Editing a nanobody against a Corynebacterium molybdopterin biosynthesis enzyme

The target is a molybdopterin biosynthesis enzyme from Corynebacterium, possibly one domain of it: MVTQLAKAHVIVVSDRIIAGQRADKASPTGVAMLEEAGFEVAETTIVPEGYDAVSHAMAQSLNDDTHLILTCGGTGLGARNLTPEATGDIITTRLEGLERQILLEGLKNSSHAGLSRGIVGLTRRDHRGTLIVNAPSSTGGVKDALTVIISVWPNIAERLGVPGI

The starting binder is a nanobody, numbered sequentially along its chain: QVQLVESGGGLVQAGGSLRLSCAASGYIDSFVVLGWFRQAPGKEREGVAAMFTDDGSTLYADSVKGRFTISRDKGKNTVYLQMDSLKPEDTATYYCAASDDLDGRGIYGQWGQGTQVTVSS

Predicted complex (target, then binder):
């Protein structure tokens, strides 16, 4: 009676990290939270900002049968911050309720949480579906998003027929 | 396999200028990012300048902003780093680096051998 673990993939979206000008602090926190919750976590992907790089990284993750994609970064106001746009073009179902729940979690810790443009959605609504969650690049923002998503993952997994935690 | 070769390093007095060149053996338009890194003895390698090829955007480390300029020649397989107002702290081995398809770890797959820049007071 061995069941497949839920597979998660963290994708970091940051020009500064790619340029070697900033350390990646948020993704190790996200990976640790996902592992503690019971996910099998793929090796972290780091890409520059911009639509094409993010879209390509997500497409590769989908080809690897990922159940949860967490993006970190590309959700702000800058011209190259296009993670929500790339995500919006891949998902078929947007989960605005979870987006609001994540915002409420973030507002407990920062009055600036509302500046993030991250979205949450499903690529499919069947056993081959993937949940995509856009988090900001900060450690706090990643924690806020995952606190919410991990709490509801068992319900999502049951309804879609994908692995629980 | 594209090879990268840096040139233009040397000894220069503080306040002076140098222009580094990075010649590629192949077509650099296939790269996603072109970058200059430096490493001083006993320190970790750090990024100083990068150019993202999709829109030509540039980024600079705070320590060099306003003094260094990354560029490429239109129609050539060459990347440049113009270094002005040089300081002794800029003394390091400078490396050109590029990635043609980020493998998902933020790792540059192509590195030059490095060129030494020494800034004396």
């Amino acid at each position: 009676m061995v069941t497949q673990l839920a597979k998660a993939h963290v994708i970091v979206v940051s020009d500064r990290i790619i340029a070697g000008q900033r350390a990646d602090k948020a993704s190790p926190t996200g990976v640790a939270m996902l592992e503690e919750a019971g996910f099998e976590v793929a090796e972290t992907t780091i890409v520059p900002e911009g639509y094409d790089a993010v879209s390509h990284a997500m497409a590769q993750s989908l080809n690897d049968d990922t159940h949860l994609i967490l993006t970190c970064g590309g959700t702000g106001l800058g011209a190259r911050n296009l993670t929500p746009e790339a995500t919006g073009d891949i998902i078929t179902t947007r989960l605005e309720g979870l987006e609001r729940q994540i915002l409420l979690e973030g507002l407990k810790n920062s009055s600036h949480a509302g500046l993030s443009r991250g979205i949450v959605g499903l690529t499919r609504r069947d056993h081959r579906g993937t949940l995509i969650v856009n988090a900001p690049s900060s450690t706090g923002g990643v924690k806020d998003a995952l606190t919410v998503i991990i709490s509801v993952w068992p319900n999502i997994a049951e309804r879609l027929g994908v692995p629980g935690i | 396999q594209v090879q990268l070769v840096e040139s233009g390093g040397g000894l220069v007095q503080a306040g002076g200028s140098l222009r580094l060149s990075c010649a590629a053996s192949g077509y650099i338009d296939s790269f996603v990012v072109l970058g200059w890194f430096r490493q001083a003895p006993g320190k970790e390698r750090e990024g100083v300048a990068a150019m993202f090829t999709d829109d030509g955007s540039t980024l600079y480390a705070d320590s060099v902003k306003g003094r260094f300029t990354i560029s490429r020649d239109k129609g050539k397989n060459t990347v440049y780093l113009q270094m002005d107002s040089l300081k002794p702290e800029d003394t390091a081995t400078y490396y050109c680096a590029a990635s043609d398809d980020l493998d998902g770890r933020g790792i540059y797959g192509q590195w030059g051998q490095g060129t030494q820049v020494t800034v004396s007071s």

All structures and binding outcomes here are computed predictions, with none measured experimentally.

What happens on changing binder aspartate 55 to glutamate? Asp55, in the CDR2 loop, lies against target Arg80 and forms a salt bridge with it. Predicted binding is reduced, so the starting design remains the template, the best design so far. The variant has no reliable pose. Since the charge is preserved, side-chain length probably matters here.

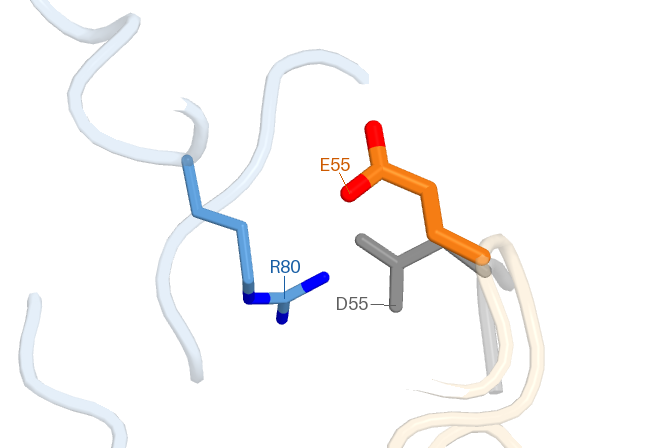
Aspartate 55 to glutamate near target Arg80, with the old side chain gray, the new one orange and the target blue. Dashes in these pictures mark polar contacts in a single prediction; the text goes by what most predictions agree on, which may be fewer bonds.

How does editing binder leucine 59 to tryptophan fare? This CDR2 leucine touches target Asp15, Arg16 and Gln21, with a backbone hydrogen bond to Gln21. The variant ranks far lower and cannot be placed with confidence. The large indole ring may not fit the space that leucine fills.

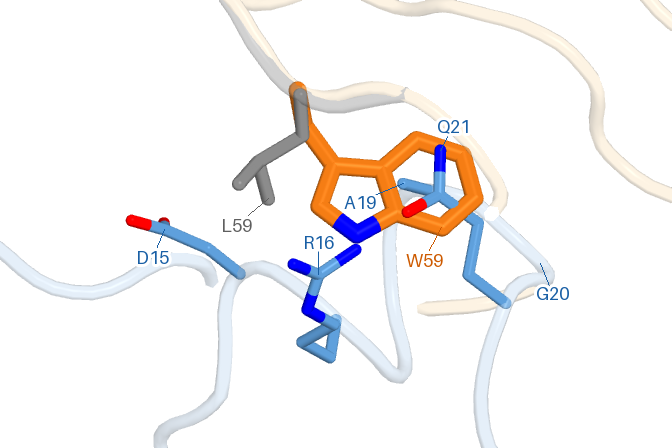
Leucine 59 to tryptophan, overlaid on the template pose near target Asp15, Arg16 and Gln21.

What follows from changing binder phenylalanine 52 to glutamine? Its ring, also in CDR2, rests against target Asp15, Ile18, Pro48 and Arg80. Predicted binding is greatly reduced, and no dependable arrangement emerges. A flexible, polar amide is likely a poor substitute for a flat ring against nonpolar Ile18 and Pro48.

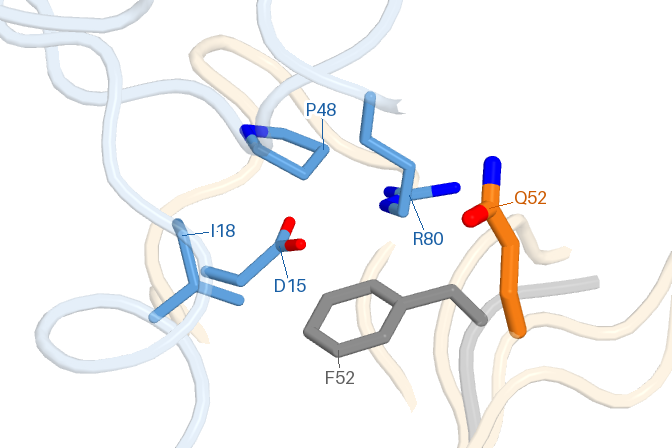
Phenylalanine 52 to glutamine, overlaid on the template pose near target Asp15, Ile18, Pro48 and Arg80.

In CDR3, what does binder arginine 105 to glycine do? Arg105 presses against target Glu43 and pairs with its negative charge. The variant underperforms severely in silico, and its placement is uncertain. Glycine cannot supply the salt bridge and may also loosen the loop.

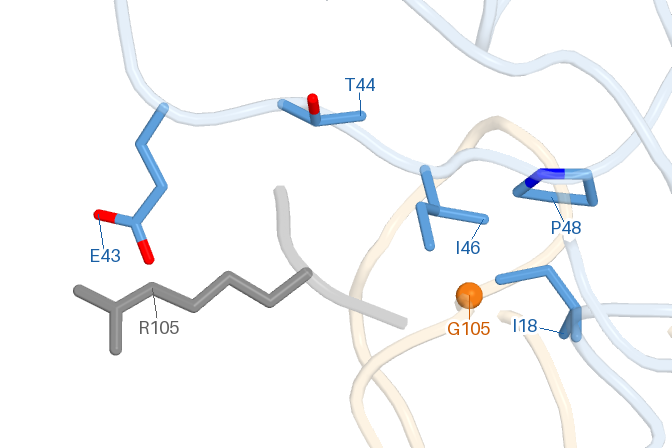
Arginine 105 to glycine, overlaid on the template pose near target Glu43, Thr44 and Ile46.

What is the effect of binder aspartate 54 to isoleucine? Like its CDR2 neighbor Asp55, Asp54 forms a salt bridge with target Arg80. The variant is inferior by the score. Ile54 touches target Asp52 instead, and a hydrocarbon against an acid probably does little to repay the lost charge pair.

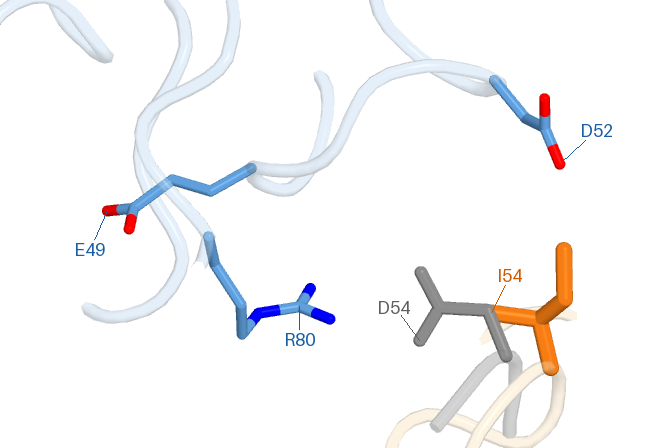
Aspartate 54 to isoleucine near target Glu49, Asp52 and Arg80.

How does binder phenylalanine 52 to valine compare with the template, whose ring meets target Asp15, Ile18, Pro48 and Arg80? It ranks far lower, without a trustworthy pose. Valine is nonpolar but short and branched, suggesting that hydrophobicity alone is not enough here.

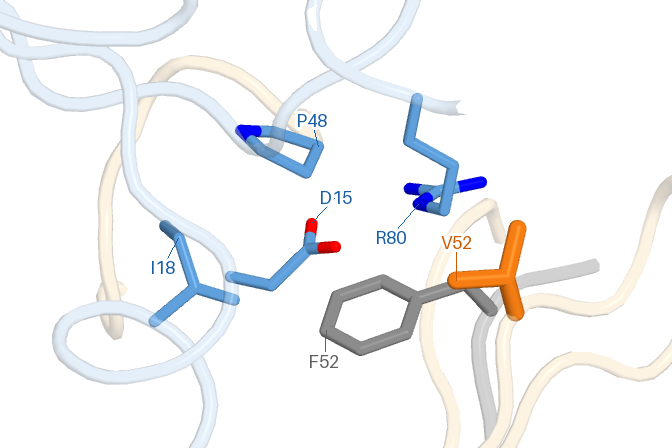
Phenylalanine 52 to valine, overlaid on the template pose near target Asp15, Ile18, Pro48 and Arg80.

What about binder phenylalanine 52 to asparagine, which replaces the ring on that same target patch? The edit is computed to be highly unfavorable, and the complex is poorly defined. Small, polar asparagine presumably offers neither the ring's reach nor its nonpolar face.

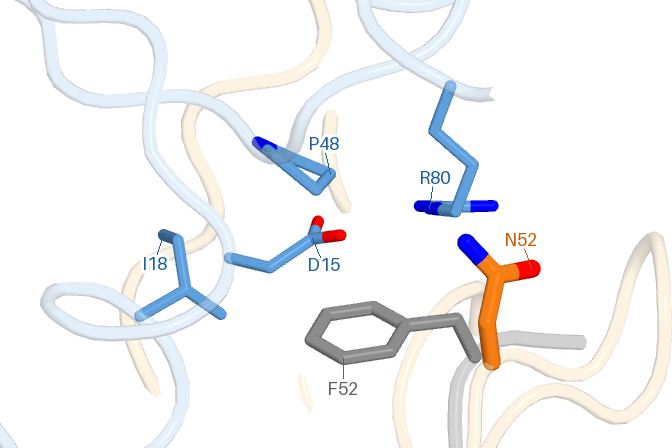
Phenylalanine 52 to asparagine, overlaid on the template pose near target Asp15, Ile18, Pro48 and Arg80.

Where does binder aspartate 54 to threonine rank, given the aspartate's salt bridge to target Arg80? Predicted binding is about unchanged, and the template keeps Asp54. Thr54 makes no lasting target contact. This bridge therefore seems dispensable when the replacement is small and polar, perhaps because such a residue sits comfortably in water.

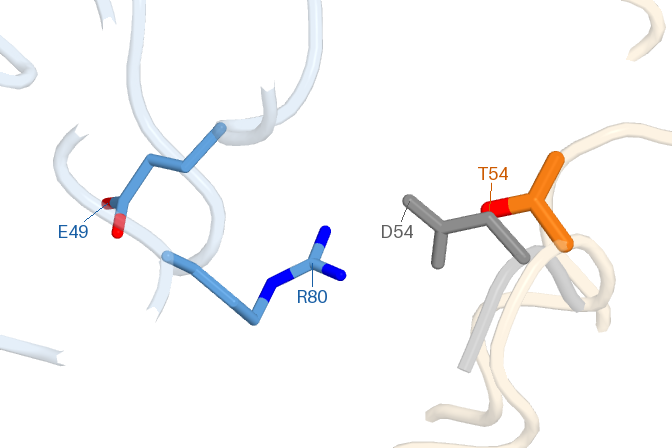
Aspartate 54 to threonine near target Glu49 and Arg80.

What comes of binder phenylalanine 52 to glycine, at the contact with target Asp15, Ile18, Pro48 and Arg80? The variant is far inferior by the score and has no convincing bound position. Removing the side chain likely leaves a gap between these residues.

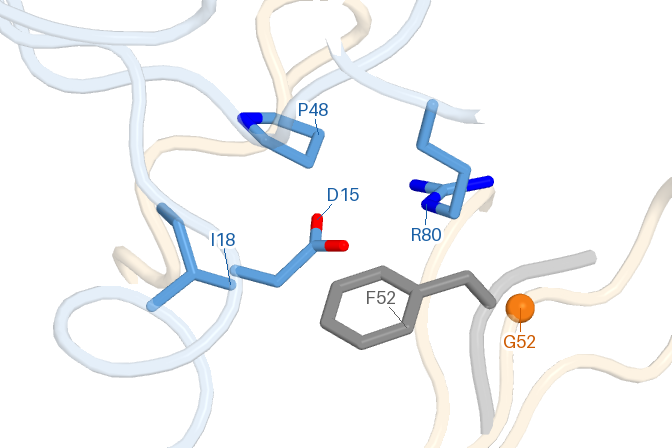
Phenylalanine 52 to glycine, overlaid on the template pose near target Asp15, Ile18, Pro48 and Arg80.

How does binder glycine 104 to arginine fare? This CDR3 glycine shares a backbone-to-backbone hydrogen bond with Ile46, in a target strand. Predicted binding is improved, and the variant becomes the template. Arg104 shows no consistent target contact at this stage, so the contacts do not explain the gain.

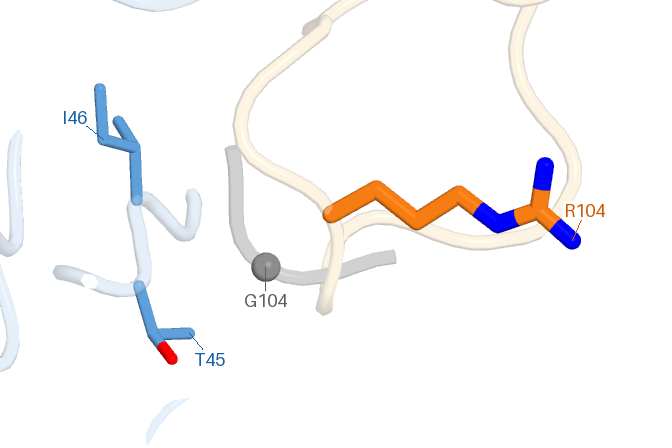
Glycine 104 to arginine near target Thr45 and Ile46.

With Arg104 in place, what does binder serine 99 to leucine do? Ser99, in CDR3, has no regular contact with the target. The variant outperforms the template in silico and replaces it, carrying both edits forward. Leu99 settles against Ile18 in a target helix, and binder Arg104 gains a backbone hydrogen bond to target Thr45. Shielding more of the nonpolar isoleucine from water plausibly drives the improvement.

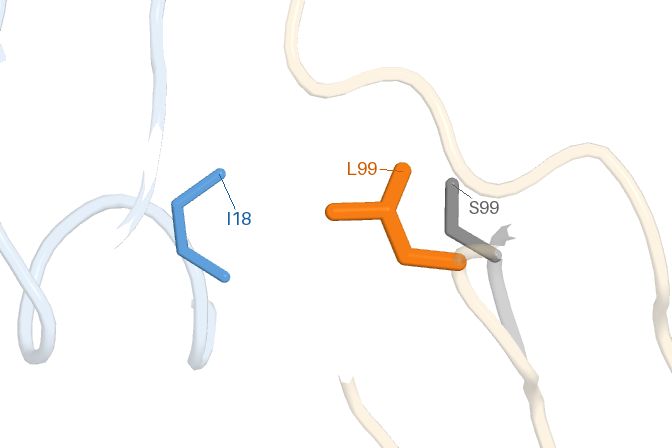
Serine 99 to leucine near target Ile18.

What happens with binder aspartate 54 to valine? In this template Asp54 still pairs with target Arg80. The variant ranks lower and is dropped. Val54 finds no stable partner, and binder Phe52 and Asp55 lose their packing against Arg80, although Phe52 gains contact with target Ile18 and binder Arg104 hydrogen-bonds to target Gln60. Taken with isoleucine and threonine, this suggests that position 54 prefers polarity.

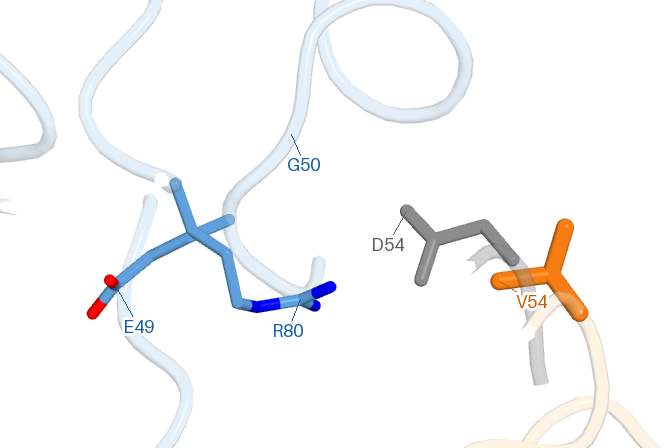
Aspartate 54 to valine near target Glu49, Gly50 and Arg80.

What is the result of binder tyrosine 108 to glycine? This CDR3 tyrosine leans on target Ile18 and hydrogen-bonds to its backbone. Predicted binding is sharply reduced, with the pose left in doubt. The likely cause is the loss of both the packing ring and its hydroxyl.

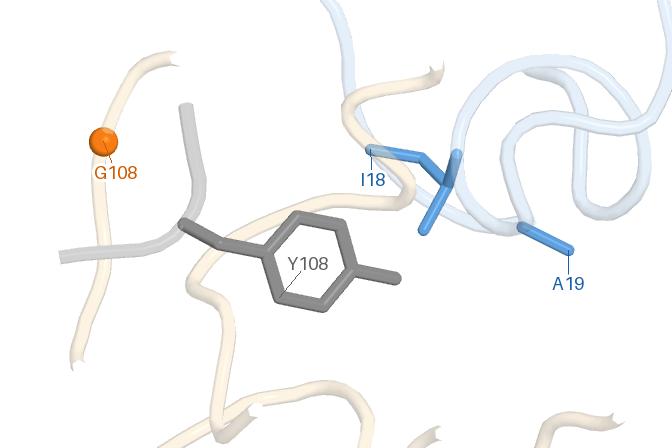
Tyrosine 108 to glycine, overlaid on the template pose near target Ile18 and Ala19.

How does binder arginine 105 to valine turn out, at the salt bridge with target Glu43? The edit is computed to be strongly unfavorable, and no reliable complex is found. Valine is much less flexible than glycine yet also does poorly, pointing to arginine's charge and reach as the important features.

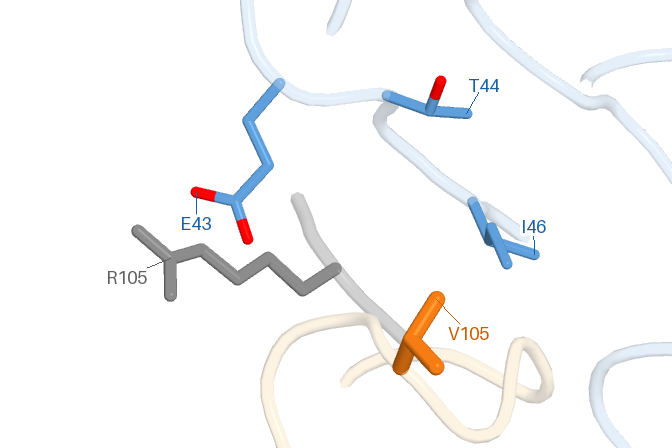
Arginine 105 to valine, overlaid on the template pose near target Glu43, Thr44 and Ile46.

What does binder leucine 59 to isoleucine do where the leucine meets target Asp15, Arg16 and Gln21? Predicted binding is essentially unchanged, so Leu59 stays. Ile59 still touches Asp15 and Arg16 and keeps the backbone hydrogen bond to Gln21, but no longer packs against that glutamine. Binder Arg104 also loses its bond to target Thr45. In light of the tryptophan variant, size seems to matter more than branching.

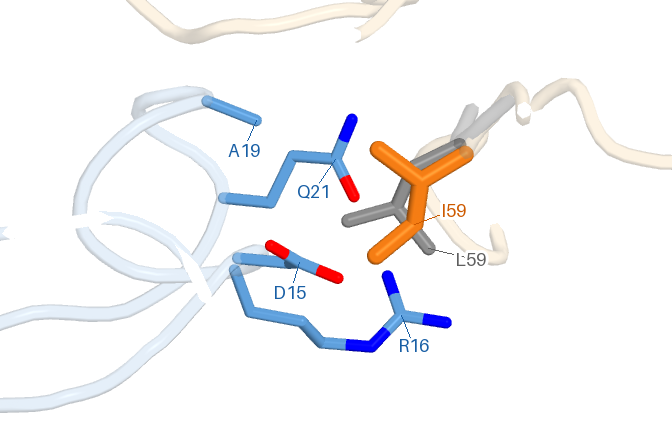
Leucine 59 to isoleucine near target Asp15, Arg16 and Gln21.

Where does binder tyrosine 108 to valine rank, given the tyrosine's packing and hydrogen bond at target Ile18? It ranks far lower than the template. Val108 has no persistent target contact, and the nanobody shifts. Binder Ala50 and Asp55 lose their packing against target Ala19 and Arg80, respectively, and binder Arg104 loses its backbone bond with target Ile46. Tyrosine's long reach may help hold the whole binder in position.

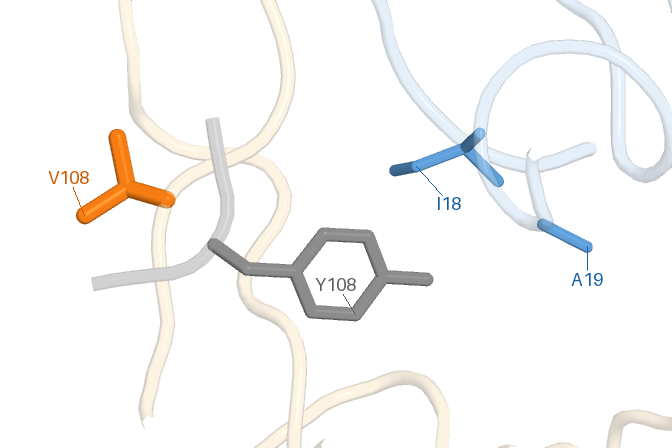
Tyrosine 108 to valine near target Ile18 and Ala19.

The best design combines glycine 104 to arginine with serine 99 to leucine, ranks far higher than the start and has a confidently predicted interface: QVQLVESGGGLVQAGGSLRLSCAASGYIDSFVVLGWFRQAPGKEREGVAAMFTDDGSTLYADSVKGRFTISRDKGKNTVYLQMDSLKPEDTATYYCAALDDLDRRGIYGQWGQGTQVTVSS

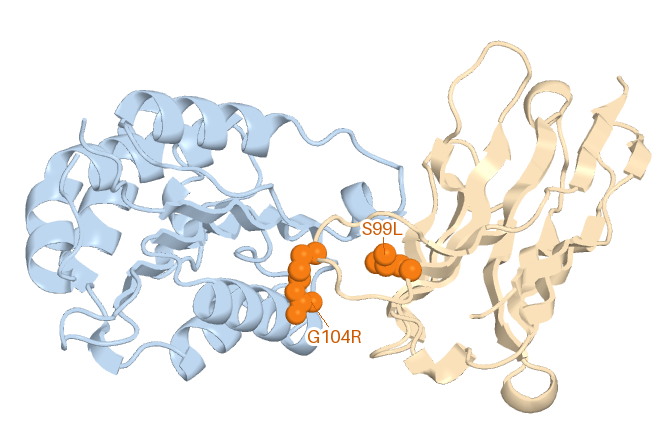
The whole final complex, with the target pale blue, the binder pale orange and the edited side chains Leu99 and Arg104 as orange spheres.

The predictions favor a binder that surrounds target Ile18 with nonpolar surface, using Val33, Leu99 and Tyr108, whose hydroxyl can also reach the target backbone. They favor phenylalanine at binder position 52, against target Asp15, Pro48 and Arg80, and a medium-sized aliphatic residue at 59, against target Asp15 and Arg16.

They also favor matched charges, with binder Arg105 facing target Glu43 and binder Asp55 facing target Arg80, while position 54 accepts aspartate or threonine. Arginine is preferred to glycine at 104. In the final model it touches target Gln60 and, like binder Gly106, forms a backbone hydrogen bond with target Ile46.

For predicted binding, the binder edits to avoid are smaller or polar replacements at 52, nonpolar branched residues at 54, a longer acid at 55, a bulky ring at 59, and short nonpolar residues at 105 or 108.